A valine sits exposed on a β-strand of the ribosome hibernation promoting factor from Planctomycetota, a small hydrophobic spot among histidines and charged side chains. A nanobody was modelled against this sheet and a neighbouring helix, then mutated, each variant being compared with the best so far, the working design. All structures and binding effects described here were computed, and none was measured.

Target sequence, possibly one domain of the protein: MQVTITGRHVNVTNHVEGYARERAEKLPHYLDTISRVEVTIDREGNDYTCEYHVHAEGHDVFVAKAHDRDLTACIDLVHDKVVRQLNDWKSRIRDNHH

Starting nanobody: EVQLVESGGGLVQPGGSLRLSCAASGSLFNVVYEAWYRQAPGKGRELVAGITSAGIINYADSVKGRFTISRDNAKNTLYLQMNSLRPEDTAVYYCAFILLDDDGDRPTKYWGQGTLVTVSS

Here is the predicted structure of the unmutated complex.
Amino acid sequence: MQVTITGRHVNVTNHVEGYARERAEKLPHYLDTISRVEVTIDREGNDYTCEYHVHAEGHDVFVAKAHDRDLTACIDLVHDKVVRQLNDWKSRIRDNHH
Amino acid sequence: EVQLVESGGGLVQPGGSLRLSCAASGSLFNVVYEAWYRQAPGKGRELVAGITSAGIINYADSVKGRFTISRDNAKNTLYLQMNSLRPEDTAVYYCAFILLDDDGDRPTKYWGQGTLVTVSS
Repeated sequence: MQVTITGRHVNVTNHVEGYARERAEKLPHYLDTISRVEVTIDREGNDYTCEYHVHAEGHDVFVAKAHDRDLTACIDLVHDKVVRQLNDWKSRIRDNHH
Repeated sequence: EVQLVESGGGLVQPGGSLRLSCAASGSLFNVVYEAWYRQAPGKGRELVAGITSAGIINYADSVKGRFTISRDNAKNTLYLQMNSLRPEDTAVYYCAFILLDDDGDRPTKYWGQGTLVTVSS
């Protein structure tokens, strides 16, 4: 699984990159066909925005976005949104195998 | 609400070039991803190239260095320049746009009807 973290208008420190990467690397526990996660961190004024693009084989891309004044909280918010999308998608697959 | 129309497909010899276009219309608010996919006969759909709202571009390994994705925001048009075409590039090519709701929770993906590219001598 490839993880890419990109900063726009923000300097992404090694600590922030490591945190975002650690969260992204947990996503395969929810869907094991995930091949690539792209994380974009941007800053506008006092707020950070975090956007996840999660690519899985045989599936559409999962996309979510969050904002927060605290960058770590922003990463947590967007991660949780993606996890909800993955769980919802898994539920649809289980229903269709009935 | 969103309509995507691909054009520019056709028959071309190996080594040739084609430029695909995807004209988008409708309610184009909060577009977060614009991409080209392709589907060869008997195979699943695969991502060819995509570009994020922030301008971050990715390519499938099989097309890197040969294909170039670009967009014209004034025309709401997505392009794929395909050079050095090979028979394995033969497929129906689809453009796709992903829009997010205001909260950033729910993506909606729109597809075009596809344009056929055939690479054959």

Numbering is sequential along each chain, not by an antibody scheme. The nanobody's CDR1 lay over target E51, H53, H55, V61 and that valine, V63. CDR2 reached target R8, R36 and H53, while CDR3 ran from D60 along the strand to K65 and across to helix residues K81 and Q85. Mutations always refer to the nanobody.

The first variant, N58H, replaced a CDR2 asparagine that rested against target R36. Predicted binding was stronger, and H58 joined the working design. The histidine kept the same partner, perhaps offering the flat guanidinium group a broader surface. Elsewhere, nanobody K109 traded its salt bridge with target D60 for a hydrogen bond to the H59 backbone, and Y33 lost touch with target V61, so the reason remained uncertain.

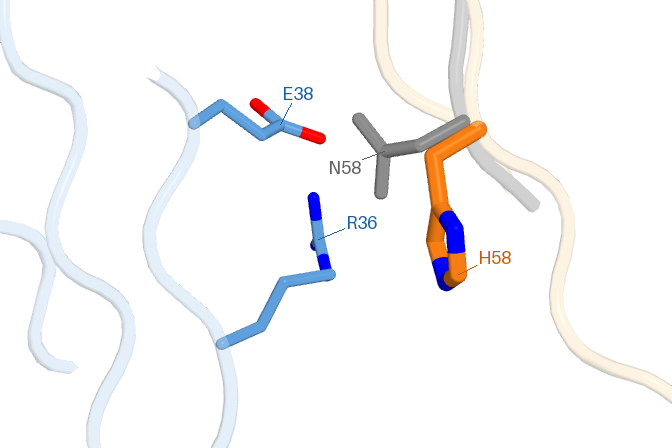
N58H beside target R36 and E38, with the old side chain gray, the new one orange and target residues blue. In every panel, a dashed line is a polar contact in that particular model; some don't hold up in repeat predictions, and the text doesn't count them.

H58Q/L100I/G104Q altered that histidine and two CDR3 residues: L100, which lay against target V63 and A64, and G104, which made a backbone-to-backbone hydrogen bond with target K65. Predicted affinity fell sharply, and the complex could not be modelled with confidence. Glycine allows backbone shapes that other residues resist, so losing it may have disturbed the loop, but any of the three mutations could have been responsible.

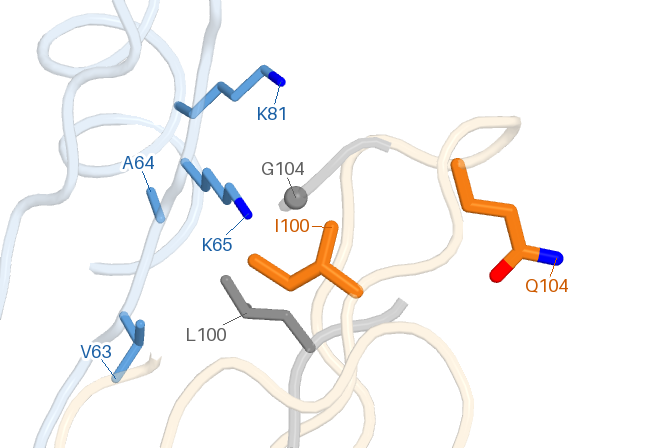
L100I and G104Q with target V63, A64, K65 and K81.

In T52V/A54V/P107A, the outgoing threonine touched target H53, the alanine hydrogen-bonded to R8 through its backbone, and the proline leaned on Q85. The modelled interaction got weaker. V52 still met H53, and V54 touched R8 and T40 without the hydrogen bond, while A107 only grazed the target. Nanobody R106 also came near target R92. A lost bond, a looser helix contact and charge repulsion were all plausible costs.

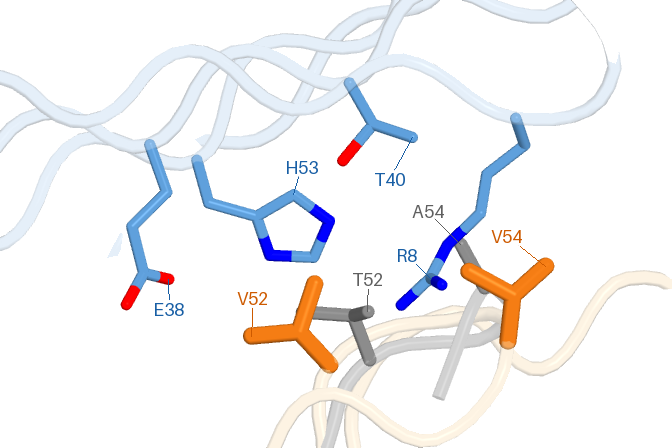
A54V and T52V with target R8, E38, T40 and H53.

T52L/G104Y/R106E changed the threonine at target H53, the glycine bonded to K65, and an arginine that just brushed Q85. Predicted affinity decreased. L52 added target E38, and Y104 lay against K65 and H67 with a backbone bond to K81, whereas E106 found no lasting partner. The backbone pairing with K65 disappeared, and nanobody L100 slid from V63 and A64 to K65. The new contacts apparently did not make up for displacing CDR3 along the strand.

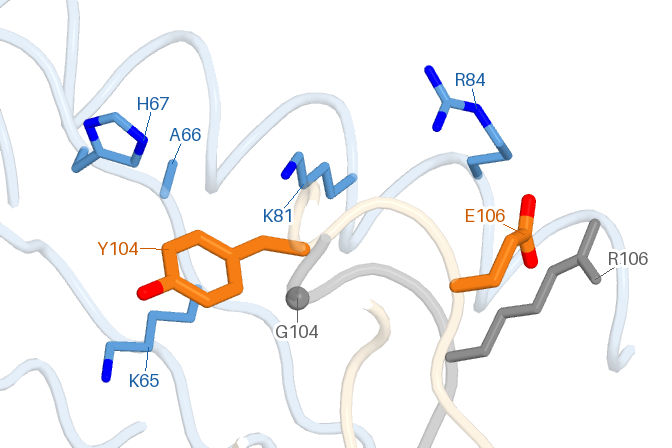
G104Y and R106E with target K65, A66, H67, K81 and R84.

Next came V32R/K109N. The CDR1 valine sat against target E51 and V63, and the CDR3 lysine bonded to the backbone of target H59. Predicted affinity rose, and both mutations were carried forward. R32 formed a salt bridge with E51 and a backbone hydrogen bond to H53 while still touching V63. Arginine seemed to suit this mixed surface, with a hydrocarbon stem for the valine and a charged tip for the glutamate, despite the positive K65 nearby. N109 hydrogen-bonded to target D60, nanobody W111 settled against D60 too, and Y33 regained V61, so the credit could not be given to one mutation.

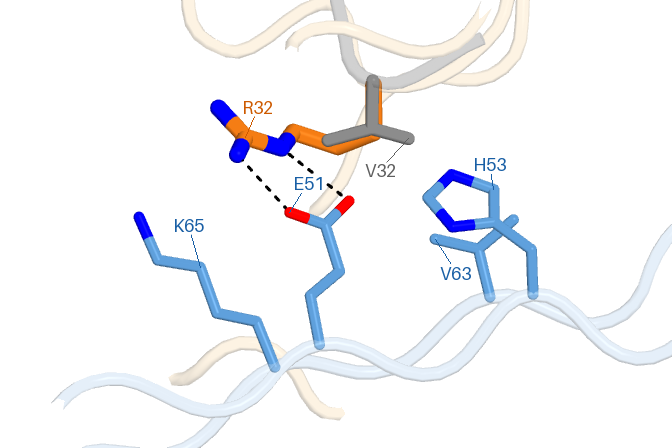
V32R with target E51, H53, V63 and K65.

A54M/L100Y enlarged both the alanine bonded to target R8 and the leucine on V63 and A64. Predicted binding was much weaker, with no reliable docked arrangement. A rigid tyrosine ring may have fitted poorly where leucine lay against the strand, although the methionine's share was unknown.

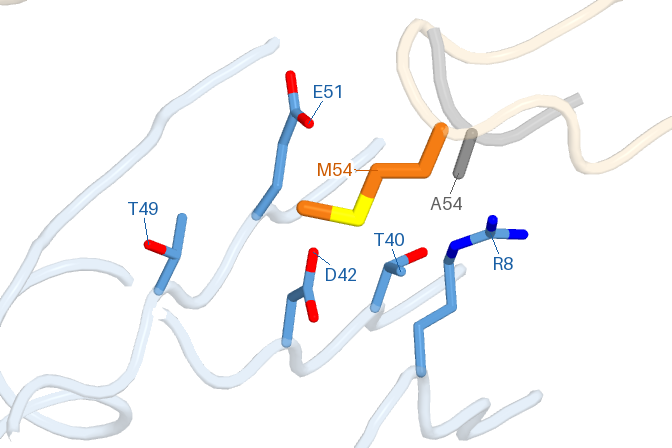
A54M with target R8, T40, D42, T49 and E51.

Y33N/L100F/G104N involved the tyrosine spanning target H53, H55 and V61, the leucine on V63 and A64, and the glycine paired with K65. The modelled interaction became far weaker, and the nanobody had no convincing position on the target. Asparagine cannot cover as much surface as tyrosine, which might have mattered, but the two CDR3 mutations were suspects as well.

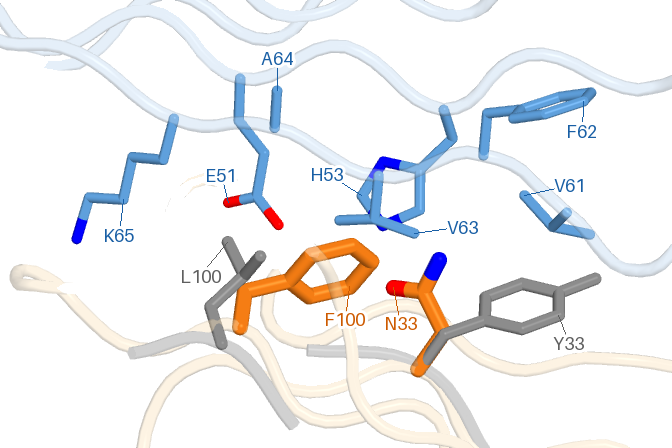
Y33N and L100F, with the variant laid onto the earlier design's pose, near target H53, V61, V63 and A64.

H58W exchanged the histidine on target R36 for a larger aromatic residue. Predicted affinity was essentially unchanged, and the working design kept histidine. Tryptophan lay against the same arginine and found no further partner, suggesting that one ring already supplied what this spot could use.

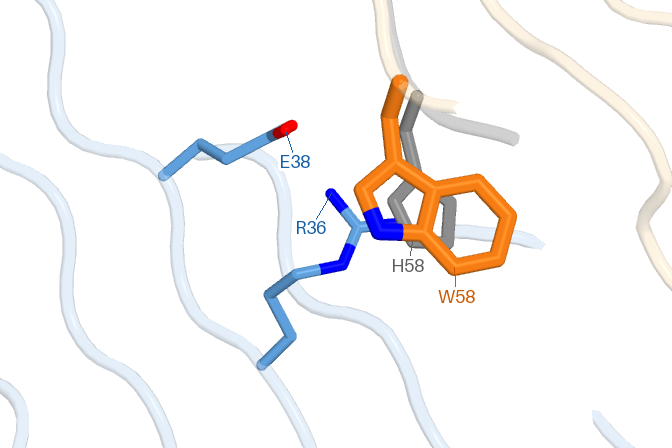
H58W with target R36 and E38.

R32V/H58N restored two starting residues, removing the arginine paired with target E51 and the histidine on R36. This combination was expected to hurt binding. V32 touched E51 and V63 but could not form a salt bridge, and N58 only skimmed R36, E38 and H55. Both losses fitted the earlier results, though their separate sizes could not be judged.

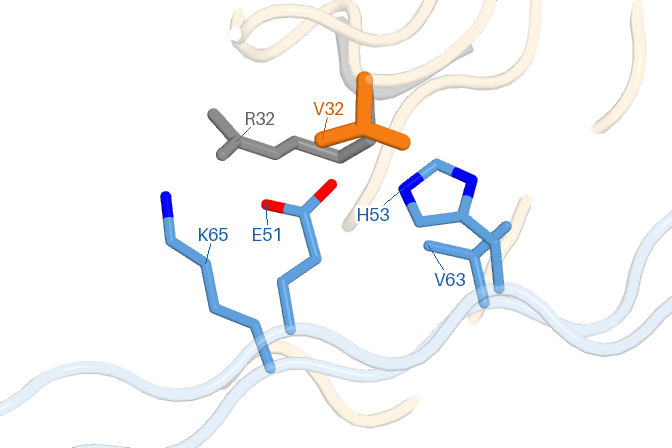
R32V with target E51, H53, V63 and K65.

A54W/H58W/I98L replaced the alanine bonded to target R8, the histidine on R36, and a CDR3 isoleucine lying on V61 and V63. Predicted affinity increased, and all three mutations entered the working design. W54 spread across R8, T40 and E51, while W58 and L98 kept their predecessors' partners. The backbone bonds from position 54 to R8 and from R32 to H53 were lost, as was the contact of W111 with D60. Since H58W alone had made little difference, the wide indole at 54 was an attractive explanation, but a better fit of L98, or cooperation among the three, was also possible.

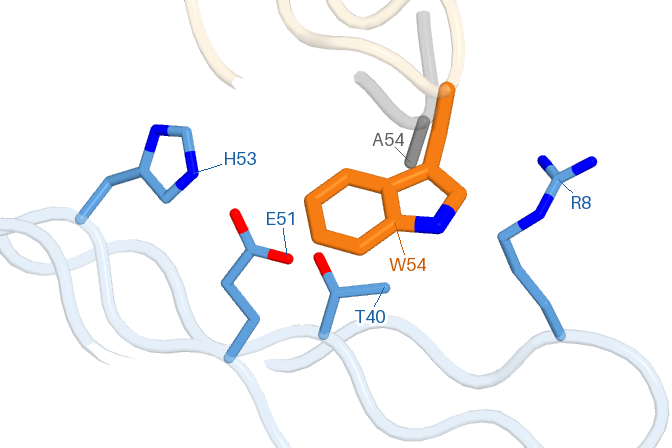
A54W with target R8, T40, E51 and H53.

E34M changed a CDR1 glutamate that had no persistent contact with the target. The modelled interaction weakened. Methionine made no steady contact either, but nanobody W54 shifted away from target E51 toward D42 and gained a backbone bond to R8. The effect may have been indirect, through the shape or charge of the nanobody's binding face; the contacts did not settle it.

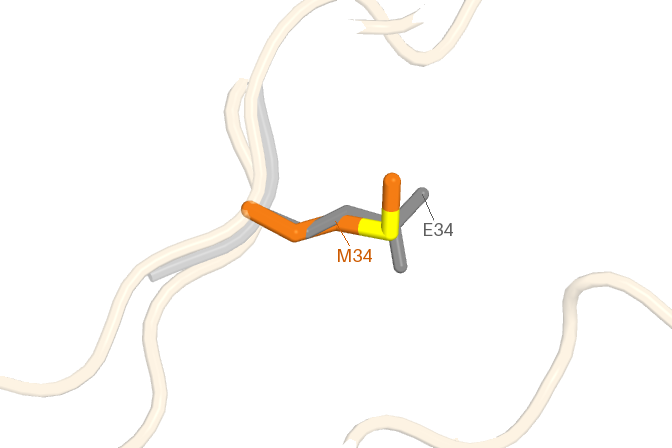
E34M, with no target residue close enough to be drawn.

G104Y, this time alone, replaced the glycine whose backbone paired with target K65. Predicted binding was weaker. The pairing vanished and the tyrosine found no stable partner. A backbone hydrogen bond needs no particular side chain, but it does need a particular geometry, which glycine probably made easier to reach.

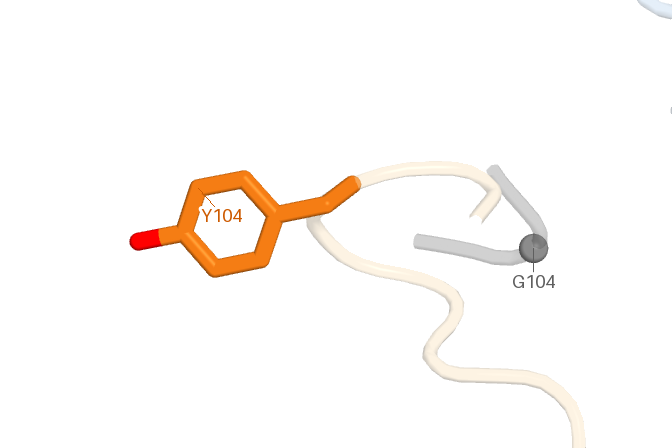
G104Y, with the old binder laid onto the new pose and no target residue near enough to show.

Y33F/L100I/P107I made changes to the tyrosine on target H53, H55 and V61, the leucine on V63 and A64, and the proline on Q85. Predicted affinity fell. F33 retained all the tyrosine's partners, whereas I100 exchanged A64 for K65 and I107 left the helix for F62 and V63. Nanobody framework residues E46 and L47 also met target H59. These shifts pointed to a resettled CDR3, without clearing the missing tyrosine hydroxyl of blame.

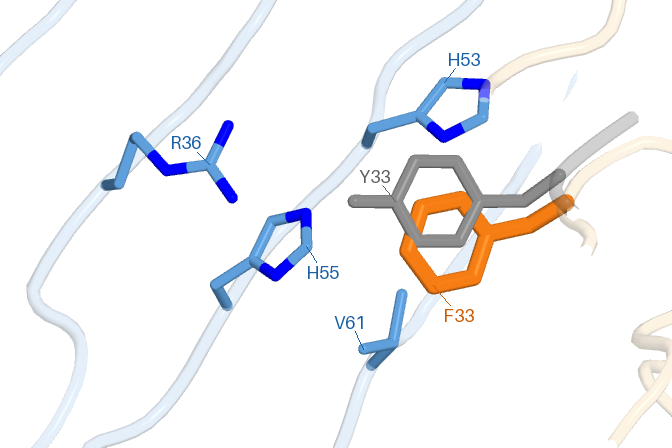
Y33F with target R36, H53, H55 and V61.

R32V/W54R/N109S replaced the arginine bridging to target E51, the tryptophan over R8, T40 and E51, and an asparagine that by now scarcely reached D60. Predicted affinity dropped steeply, and no trustworthy complex emerged. The variant gave up the salt bridge and the indole together, and may have put a positive charge beside target R8, but these effects could not be separated.

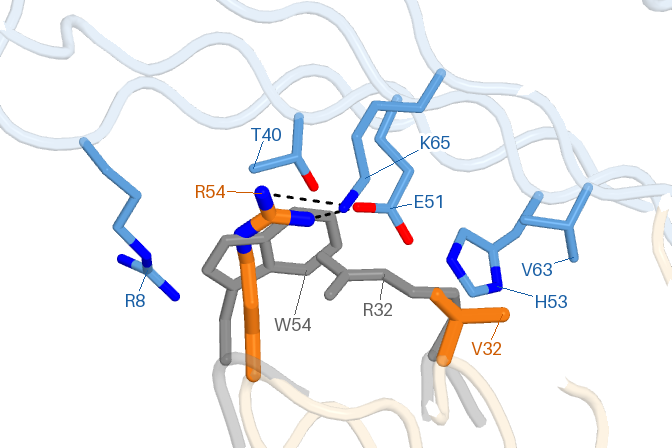
W54R and R32V with target R8, T40, E51, H53, V63 and K65.

R32F put an aromatic ring in place of the arginine that paired with target E51 and touched V63. This was expected to hurt binding badly, and the model gave no dependable placement. Phenylalanine cannot balance a glutamate's charge. Because the uncharged valine had still allowed docking in earlier designs, the ring's rigid bulk probably added to the cost.

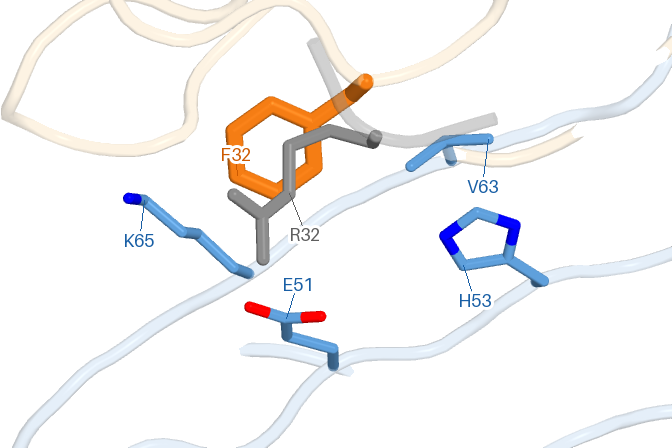
R32F with target E51, H53, V63 and K65.

D103N removed the charge from a CDR3 aspartate whose backbone hydrogen-bonded to target K81. Predicted binding stayed about the same, and the aspartate was retained. Asparagine made the same bond, consistent with a contact that depended on the main chain and little on side-chain charge.

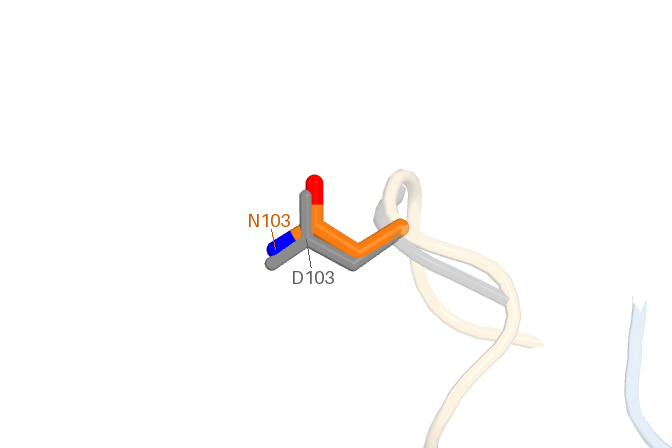
D103N, with no target residue close enough to be drawn.

R32V, on its own, shortened the residue that reached target E51 and V63. Predicted affinity decreased. Valine kept only V63; nanobody W54 also lost E51, and Y33 lost V61. New contacts, including a salt bridge from nanobody R106 to target D88, evidently did not compensate. This single mutation showed that the predictions preferred arginine here, probably for its pairing with E51.

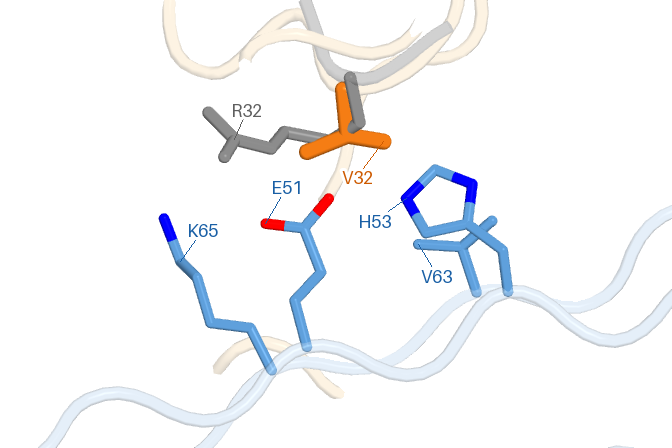
R32V with target E51, H53, V63 and K65.

The best design overall was therefore the one completed by A54W/H58W/I98L, which differed from the start by V32R/A54W/N58W/I98L/K109N. Its predicted binding was much stronger than the starting nanobody's, although its modelled interface carried only moderate confidence.

Final nanobody: EVQLVESGGGLVQPGGSLRLSCAASGSLFNVRYEAWYRQAPGKGRELVAGITSWGIIWYADSVKGRFTISRDNAKNTLYLQMNSLRPEDTAVYYCAFLLLDDDGDRPTNYWGQGTLVTVSS

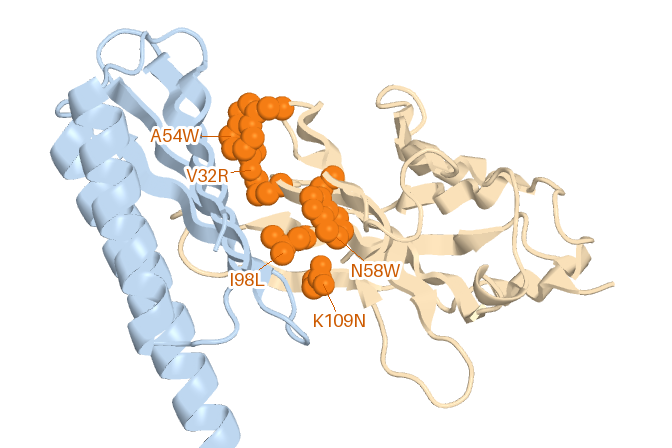
The final complex, with the target pale blue, the nanobody pale orange and the side chains that differ from the start as orange spheres.

For this target, the predictions favored a binder that covered the exposed valines and matched the polar residues around them. The clearest preferences, backed by single mutations, were arginine at nanobody position 32, reaching target E51 across V63, and glycine at 104, pairing with the K65 backbone. At 58, a ring against target R36 was preferred to asparagine, with histidine and tryptophan about equal.

Support was less direct for an aromatic residue at 33 over target H53, H55 and V61, tryptophan at 54 over R8, T40 and E51, and leucines at 98 and 100 around V63, because those positions changed only in combinations. The same caution applied to T52 on target H53 and P107 on Q85. Nanobody D105 held the helix through a salt bridge with K81 but was never varied, while position 103 accepted aspartate or asparagine.

The predictions argued against valine and especially phenylalanine at 32, tyrosine at 104, and methionine in place of E34, even though that residue made no steady contact. Every variant that replaced L100 also had weaker predicted binding, always alongside other mutations, which made keeping that leucine and the course of CDR3 along the strand the safer choice.